Client: The target is ribosome-binding factor A from Entomospira, possibly one domain of it. The binder is an antibody Fv, and residues are numbered sequentially along each chain.
Target: MNTRRQQRLASTIEQTIMLAISQGEIKDPRVKSEIVITEIDLARDMSQVKVYVGSYLSKDELERAVEGLNSASGLMRSILGRVLQTKQTPRPIFIMDERLKEGFYLGKKIVQANRAAGITEEDVKKAQAEGFGQE
Starting antibody, the first baseline: VH: QVQLQESGAELVRPGASVKLSCKASGYTIADYMMNWVKQRPGQGLEWIGNIYSYRDSINYNQKFKDKATLTVDKSSNTAYIQLSSPTSEDSAVYYCTRPSVIYPYWGQGTTLTVSA VL: DIQLTQSPALMSASPGEKVTMTCSASSSISSVYWYQQKPRSSPKPWIYLTSKLVSGVPARFSGSGSGTSYSLTISSMEAEDAATYYCQQVYGSRRTFGGGTKLELK

Predicted structure:
Amino acid sequence: MNTRRQQRLASTIEQTIMLAISQGEIKDPRVKSEIVITEIDLARDMSQVKVYVGSYLSKDELERAVEGLNSASGLMRSILGRVLQTKQTPRPIFIMDERLKEGFYLGKKIVQANRAAGITEEDVKKAQAEGFGQE
Amino acid sequence: QVQLQESGAELVRPGASVKLSCKASGYTIADYMMNWVKQRPGQGLEWIGNIYSYRDSINYNQKFKDKATLTVDKSSNTAYIQLSSPTSEDSAVYYCTRPSVIYPYWGQGTTLTVSA
Amino acid sequence: DIQLTQSPALMSASPGEKVTMTCSASSSISSVYWYQQKPRSSPKPWIYLTSKLVSGVPARFSGSGSGTSYSLTISSMEAEDAATYYCQQVYGSRRTFGGGTKLELK
């Protein structure tokens, strides 16, 4: 598999997972629609895909969301299998992006990812007003 | 085999509140977002809003915030849109649609006519 | 809210002609969906995730785009392709539509 094809697959995986989250296809209540993907690392052999996630929500809420996403990994893999239609469907592994506290640059990356995933500033403020993660 | 069956055509007088229904089969309606879409004759599709009962979330297009009320009845697996004080501008086909990553599901549409 | 502008609003194509229509977003979005609608029928899902064809959609259709610019292309017009095409943004919890492109057979 060449690098261009792998990059297109990774982009498709990212879009698929973000839509499934934002549309509420993941029933686990820990999974909030304000979660965004900050990085995708697709294994060359297509065995797995590491999905790094971020949010403006508290670290505690994000940790719980990651637990919920991983408990829904089978559902996510099933959706990916239908979308990708490749011989092998990678197993998603969700990982909290701990770089969120590393300066202004990472904060801008979250804002850009929110916009691409269709998460508005109002959506974020609504989630914060609901009392999540007072740190 | 997800299916959305909408209620039949309605003819109402101006001001008489009307409630249109969308019955889901093949899944539990409260567990997924349900969107409502308006289409006036010869015109485009207009998003009214959605309801996601599982997360207690209701979102409206600002244009429809004072016109439409979205609800879900879990026991009948049915979504509703209620239109207050209908006028001729509310004459349209109303669709319910459940988003999906792969295949968005659409009802067949309900024609509402508001007669003078 | 993000506004979608479809261009052109109306176009004609002869059989065999390549057709391209566009959908522009007022700010960057992650993906669009496309619907085909014929008179007296509900919209039919046509393209999902910007470029993936719904099952049963002819291979002559394709979708592409990113950011604020998206397109639907028919490589060779067929009479049955005459319809109105809508793009839909799937930004966050909102699901707004473009104004549509009506494609007529010339």
The structures and outcomes discussed here are all computed from modelled complexes of target and antibody; none is measured. In the first trial, light-chain Leu49Pro + Val90Leu changes CDR-L2 and CDR-L3. Does this variant retain less affinity for the target than the baseline?

Consultant: Yes, it is predicted to retain far less, so the baseline stands. In the baseline, light-chain Leu49 packs against the target's Gln15 and Val83, while light-chain Val90 packs against the target's Leu19. The prediction gives neither replacement a reliable position. Proline is more rigid than leucine and leucine is larger than valine, so either change could disturb the fit; the trial cannot separate them.

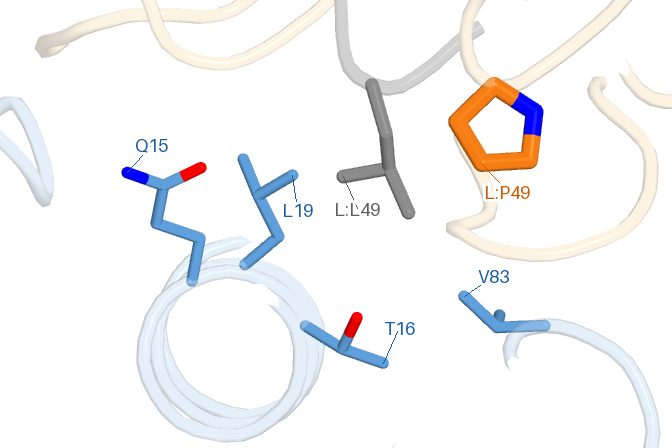
Light-chain Leu49Pro near the target's Gln15, Leu19 and Val83, with the old side chain in gray, the new one in orange and the target in blue. Dashes in these pictures mark polar contacts in a single prediction; only those that persist from model to model count as bonds in the text.

Client: Take heavy-chain Arg55Ser, in CDR-H2. Rank it against the baseline: which is expected to bind the target more strongly?

Consultant: The baseline, by a wide margin in the predictions, and it is kept. Its heavy-chain Arg55 side chain hydrogen-bonds to the target's backbone at Ile26, Asp28 and Val31. Ser55 has no dependable placement in the model. Serine is short and uncharged, so it probably cannot replace an arginine that serves three points on the loop.

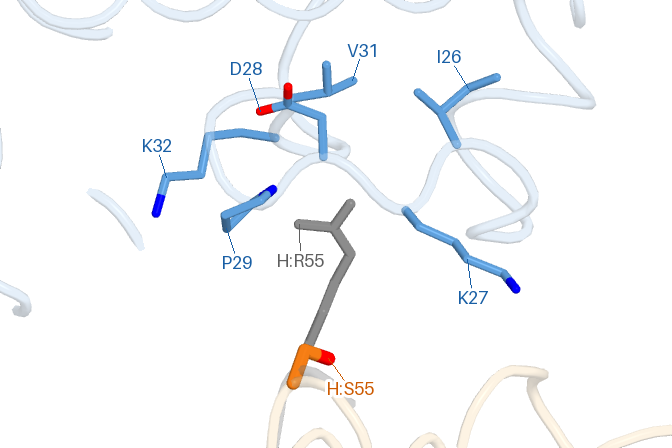
Heavy-chain Arg55Ser, laid onto the earlier design's pose, near the target's Ile26, Asp28 and Val31.

Client: Heavy-chain Ile102Tyr falls in CDR-H3. Would it make the binder better?

Consultant: Probably not; it looks far worse, and the baseline is unchanged. Heavy-chain Ile102 packs on the target's Arg82 and Val83. The model cannot place Tyr102 with confidence. Tyrosine is bulkier and more polar than isoleucine, which may not suit the space beside those residues.

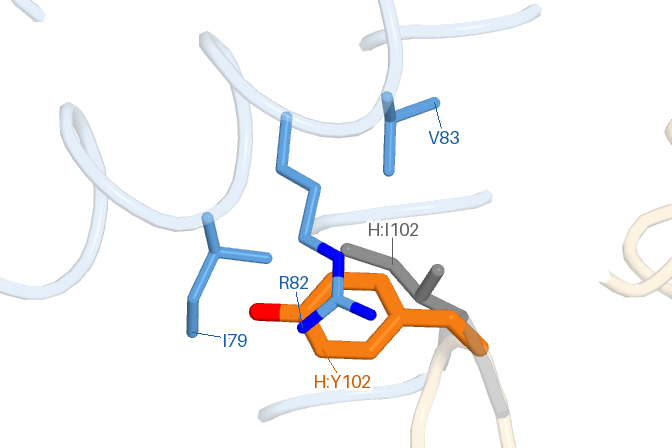
Heavy-chain Ile102Tyr near the target's Ile79, Arg82 and Val83.

Client: Next is light-chain Tyr33Asp, in CDR-L1. Does the variant hold less affinity than the baseline?

Consultant: Yes, far less is predicted, and the substitution is dropped. Light-chain Tyr33 packs on the target's Leu19 in the baseline, whereas Asp33 has no trustworthy pose. The likely problem is swapping an aromatic ring for a small negative charge beside a greasy leucine.

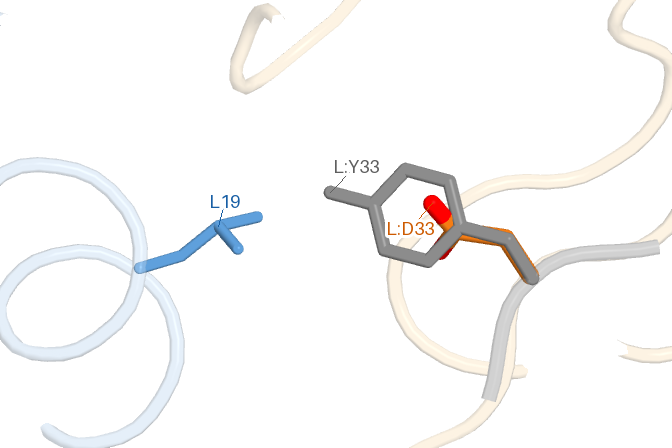
Light-chain Tyr33Asp near the target's Leu19.

Client: Heavy-chain Tyr52Ser returns to CDR-H2. Which ranks higher, the variant or the baseline?

Consultant: The baseline is predicted to bind more strongly, and it stays. Heavy-chain Tyr52 packs on the target's Gly24 and its side chain hydrogen-bonds to that residue's backbone. Where Ser52 would sit is uncertain. Serine is polar too, but it lacks the ring, so lost packing may account for part of the drop.

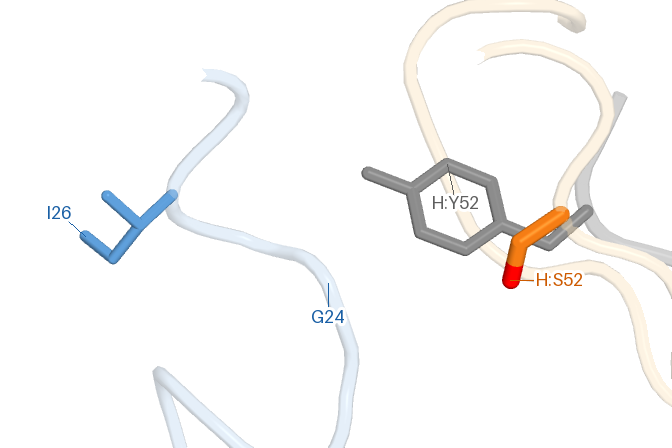
Heavy-chain Tyr52Ser near the target's Gly24 and Ile26.

Client: Heavy-chain Pro99Asn + light-chain Thr50Leu pairs CDR-H3 with CDR-L2. Would it improve the binder?

Consultant: Probably not; the pair looks far worse and is not carried forward. Heavy-chain Pro99 packs on the target's Gln23, while light-chain Thr50 makes only slight contact with the target's Gln15. Neither new residue is placed reliably. Losing the nonpolar proline may matter, but the pair alone cannot show which substitution is responsible.

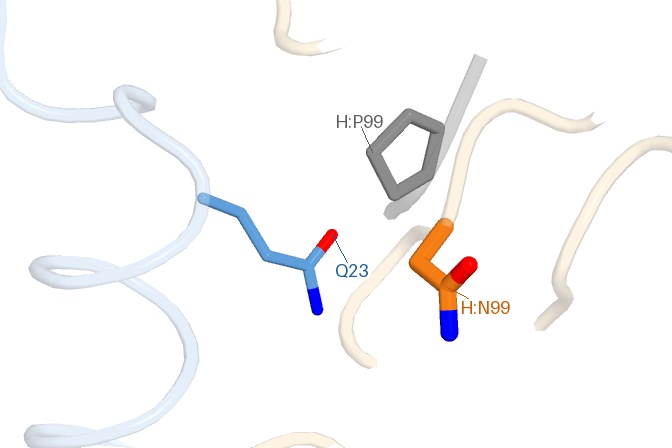
Heavy-chain Pro99Asn near the target's Gln23.

Client: Heavy-chain Ser100Thr is also in CDR-H3. Does the variant retain less affinity than the baseline?

Consultant: No, it is predicted to hold more, and it becomes the new baseline. Residue 100 itself changes little: serine and threonine both make only light contact with the target's Gln23 and Glu25. The visible gains lie elsewhere, with heavy-chain Met33 now packing on the target's Gln23 and heavy-chain Tyr54 on its Asp28. Threonine's extra methyl group may favor this arrangement, though the contacts do not show how.

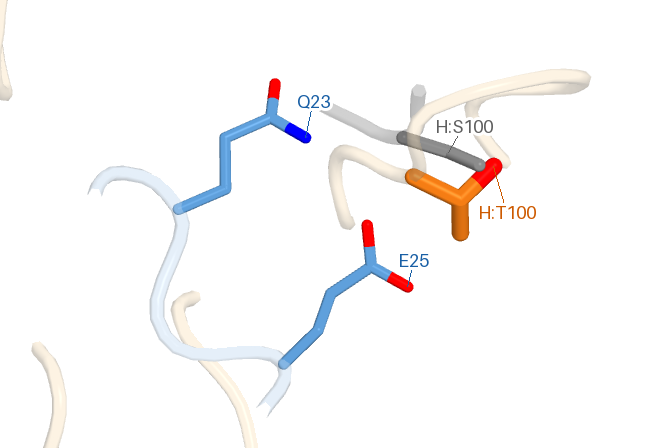
Heavy-chain Ser100Thr near the target's Gln23 and Glu25.

Client: Heavy-chain Tyr52Ala + light-chain Ser93Asn revisits CDR-H2 and also alters CDR-L3. How does it rank against the baseline?

Consultant: The variant appears stronger in the predictions, so both substitutions are carried forward. Heavy-chain Ala52 loses Tyr52's contacts with the target's Gly24 and makes no steady ones of its own. Light-chain Asn93 gains a hydrogen bond to the target's Ser33, where Ser93 had no steady contact. In CDR-H2, the Tyr54 side chain gains a hydrogen bond to the backbone of the target's Ile26 as Arg55 loses its own there. Asn93's new polar contact may outweigh what Tyr52 gave up, but the two effects are not isolated.

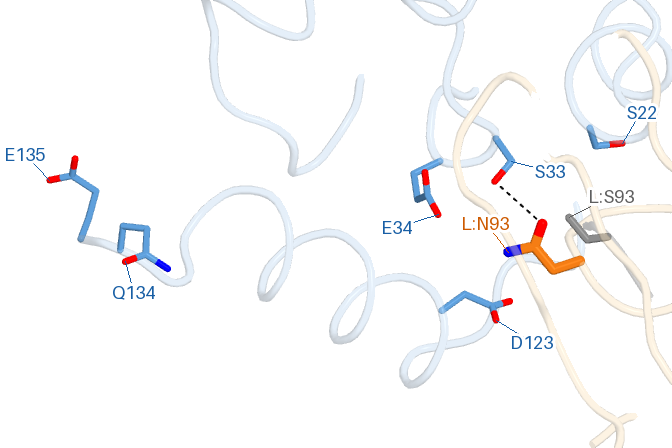
Light-chain Ser93Asn near the target's Ser33 and Glu34.

Client: Heavy-chain Met33Arg + light-chain Ser28Thr changes CDR-H1 and CDR-L1. Would that make the binder better?

Consultant: Probably not; it looks far worse, and the baseline remains. Heavy-chain Met33 packs on the target's Gln23, and light-chain Ser28 only grazes the target's Arg115. Neither replacement has a firm modelled position. Putting a charged arginine in place of nonpolar methionine is a plausible cause, but the trial does not separate it from Ser28Thr.

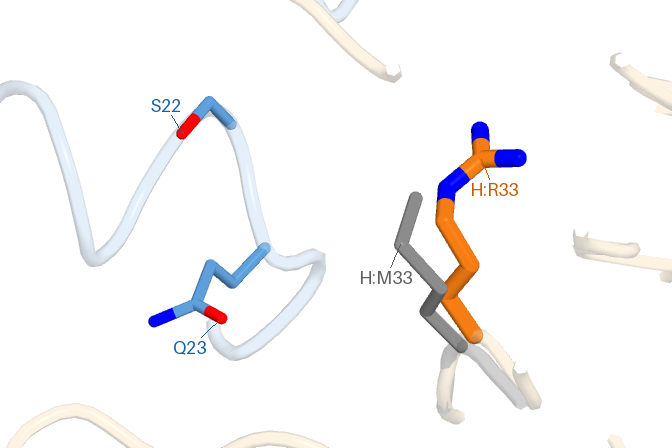
Heavy-chain Met33Arg, laid onto the earlier design's pose, near the target's Ser22 and Gln23.

Client: Heavy-chain Pro99Thr tests CDR-H3 position 99 alone. Does it retain less affinity than the baseline?

Consultant: Yes, far less is predicted, and proline is kept. Pro99 packs on the target's Gln23, while Thr99 cannot be placed confidently. Threonine, like the asparagine tried earlier, is more polar than proline, so this position probably favors proline's compact, nonpolar surface.

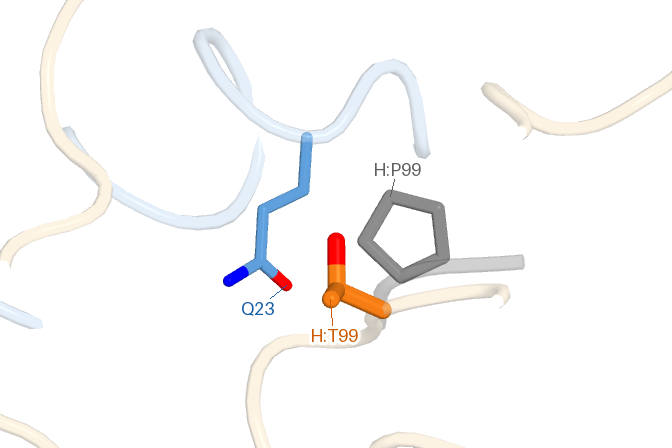
Heavy-chain Pro99Thr near the target's Gln23.

Client: Light-chain Tyr48Val + Leu49Ala trims a framework residue and its CDR-L2 neighbor. Which is expected to bind more strongly, this variant or the baseline?

Consultant: The baseline, so neither substitution is adopted. Light-chain Tyr48 lightly touches the target's Arg82 and Val83; Val48 has no steady contact. Light-chain Leu49 packs on the target's Gln15 and Val83, but Ala49 makes only slight contact with Leu19. Light-chain Ser31 does gain packing on that leucine. Both new side chains are smaller, so lost contact surface probably contributes, in shares the trial cannot assign.

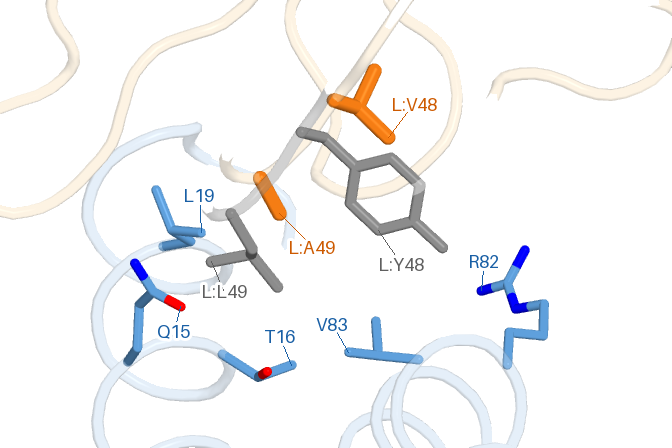
Light-chain Tyr48Val and Leu49Ala near the target's Gln15, Leu19, Arg82 and Val83.

Client: Heavy-chain Val101Trp enlarges a CDR-H3 side chain. Would it make a better binder?

Consultant: Probably not; a large loss is predicted, and valine stays. Heavy-chain Val101 packs on the target's Leu19, Ala20 and Ile79, and its backbone hydrogen-bonds to Glu25. The model finds no reliable position for Trp101. Tryptophan is probably too large for a site that valine fills.

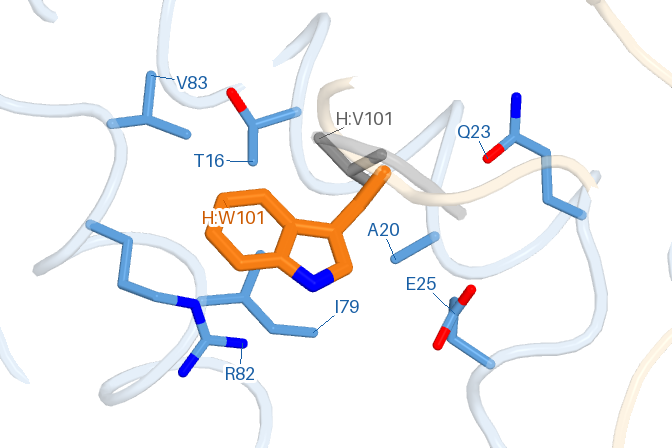
Heavy-chain Val101Trp near the target's Ala20, Glu25 and Ile79.

Client: Light-chain Arg95His is in CDR-L3. Does the variant retain less affinity than the baseline?

Consultant: No, more is predicted, and His95 joins the baseline. Arg95 packs on the target's Gln23; His95 keeps that packing, and its side chain adds a hydrogen bond to the backbone of Ser22. Nearby, light-chain Tyr33 gains a hydrogen bond to Gln23 and light-chain Val90 packs there too, although light-chain Leu49 gives up its packing on Gln15. The smaller histidine, still able to hydrogen-bond, seems to suit this spot.

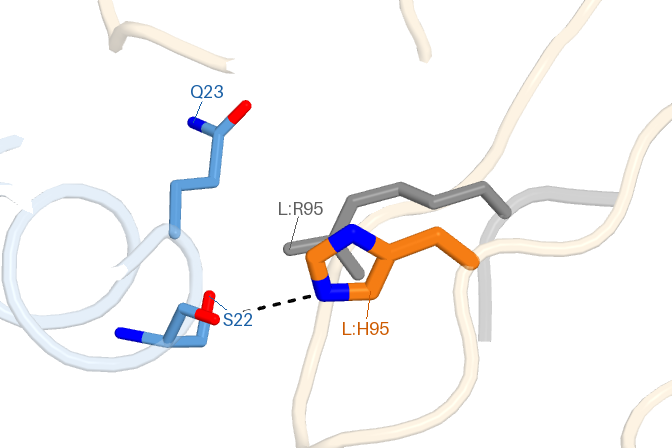
Light-chain Arg95His near the target's Ser22 and Gln23.

Client: Light-chain Ser30Asp + Tyr33Leu places two substitutions in CDR-L1. Rank the variant against the baseline.

Consultant: The baseline is predicted to bind far more strongly and is retained. Light-chain residue 30 keeps its backbone hydrogen bond to the target's Gln15 in either form. Leu33, however, loses Tyr33's hydrogen bond to Gln23 and has no steady target contact. Several other contacts shift, with both gains and losses. Leucine's nonpolar side chain cannot make that hydrogen bond, a likely part of the loss, though Ser30Asp may contribute.

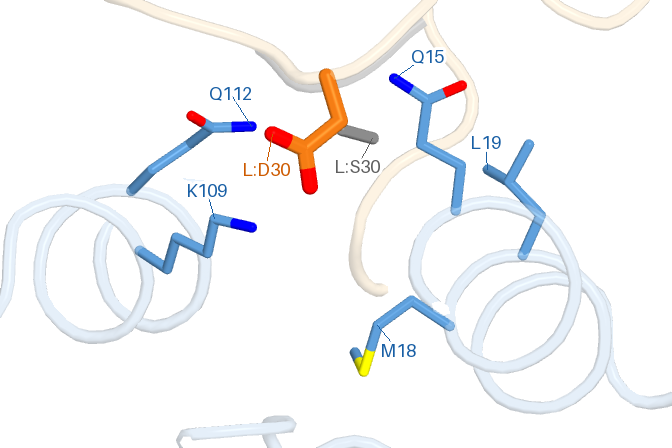
Light-chain Ser30Asp near the target's Gln15, Leu19 and Lys109.

Client: Light-chain Arg94Leu is in CDR-L3. Would it make the binder better?

Consultant: Probably not; it looks about the same, so Arg94 stays. Neither arginine nor leucine makes steady contact with the target here, which fits the flat result. Light-chain Val90 does lose its packing on the target's Leu19, with no clear predicted penalty.

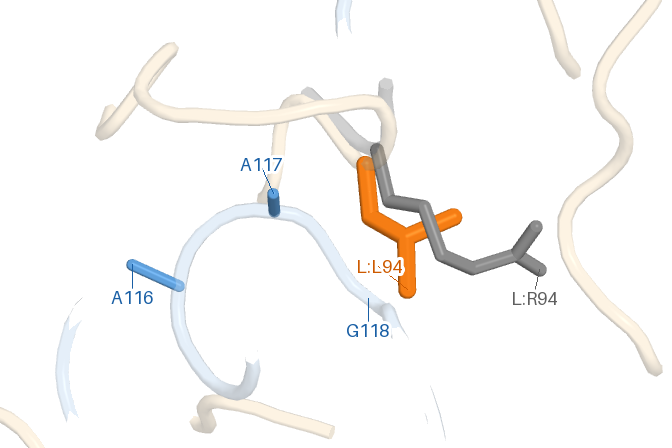
Light-chain Arg94Leu near the target's Ala116, Ala117 and Gly118.

Client: Which design is the overall best?

Consultant: The baseline carrying heavy-chain Tyr52Ala + Ser100Thr and light-chain Ser93Asn + Arg95His. It is predicted to bind far better than the starting antibody, with a confidently modelled interface.
Final antibody: VH: QVQLQESGAELVRPGASVKLSCKASGYTIADYMMNWVKQRPGQGLEWIGNIASYRDSINYNQKFKDKATLTVDKSSNTAYIQLSSPTSEDSAVYYCTRPTVIYPYWGQGTTLTVSA VL: DIQLTQSPALMSASPGEKVTMTCSASSSISSVYWYQQKPRSSPKPWIYLTSKLVSGVPARFSGSGSGTSYSLTISSMEAEDAATYYCQQVYGNRHTFGGGTKLELK

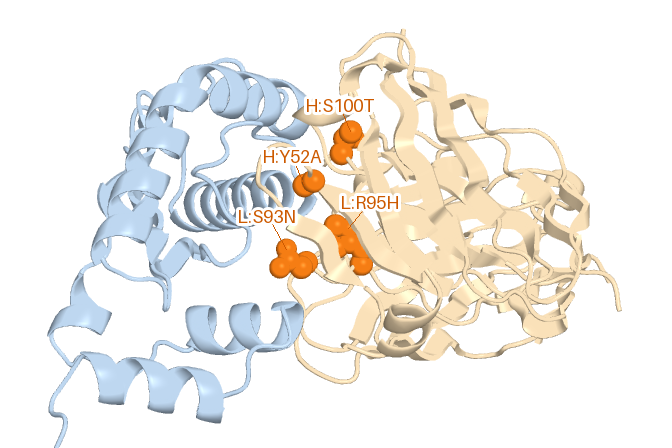
The whole final complex, with the target in pale blue, the antibody in pale orange and the side chains that differ from the start as orange spheres.

Client: What does this target want from a binder?

Consultant: The predictions favor a compact, mostly nonpolar heavy-chain CDR-H3: Pro99 against the target's Gln23, Val101 against Leu19, Ala20 and Ile79, and Ile102 against Arg82 and Val83. Polar replacements at 99 and bulkier aromatics at 101 and 102 are best avoided. Thr100 is favored over serine, for reasons the contacts leave partly open.

For the target's loop from Gly24 to Glu34, they favor a long side chain that can hydrogen-bond to backbone, as heavy-chain Arg55 does; serine falls far short. Heavy-chain Asp31 also forms a salt bridge with the target's Lys27, and Tyr54 packs there, but neither position was varied. Heavy-chain position 52 is less settled: serine alone looks worse than tyrosine, yet alanine is accepted alongside light-chain Asn93.

On the light chain, Tyr33 is favored for both its ring and its polar group, since aspartate and, in a pair, leucine fare far worse. His95 is favored beside Ser22 and Gln23, and Asn93 may help through Ser33. Leu49 probably needs to stay a sizeable nonpolar residue, and heavy-chain Met33 probably should not become charged, though both lessons rest on paired substitutions. Light-chain position 94 looks tolerant, at least of leucine.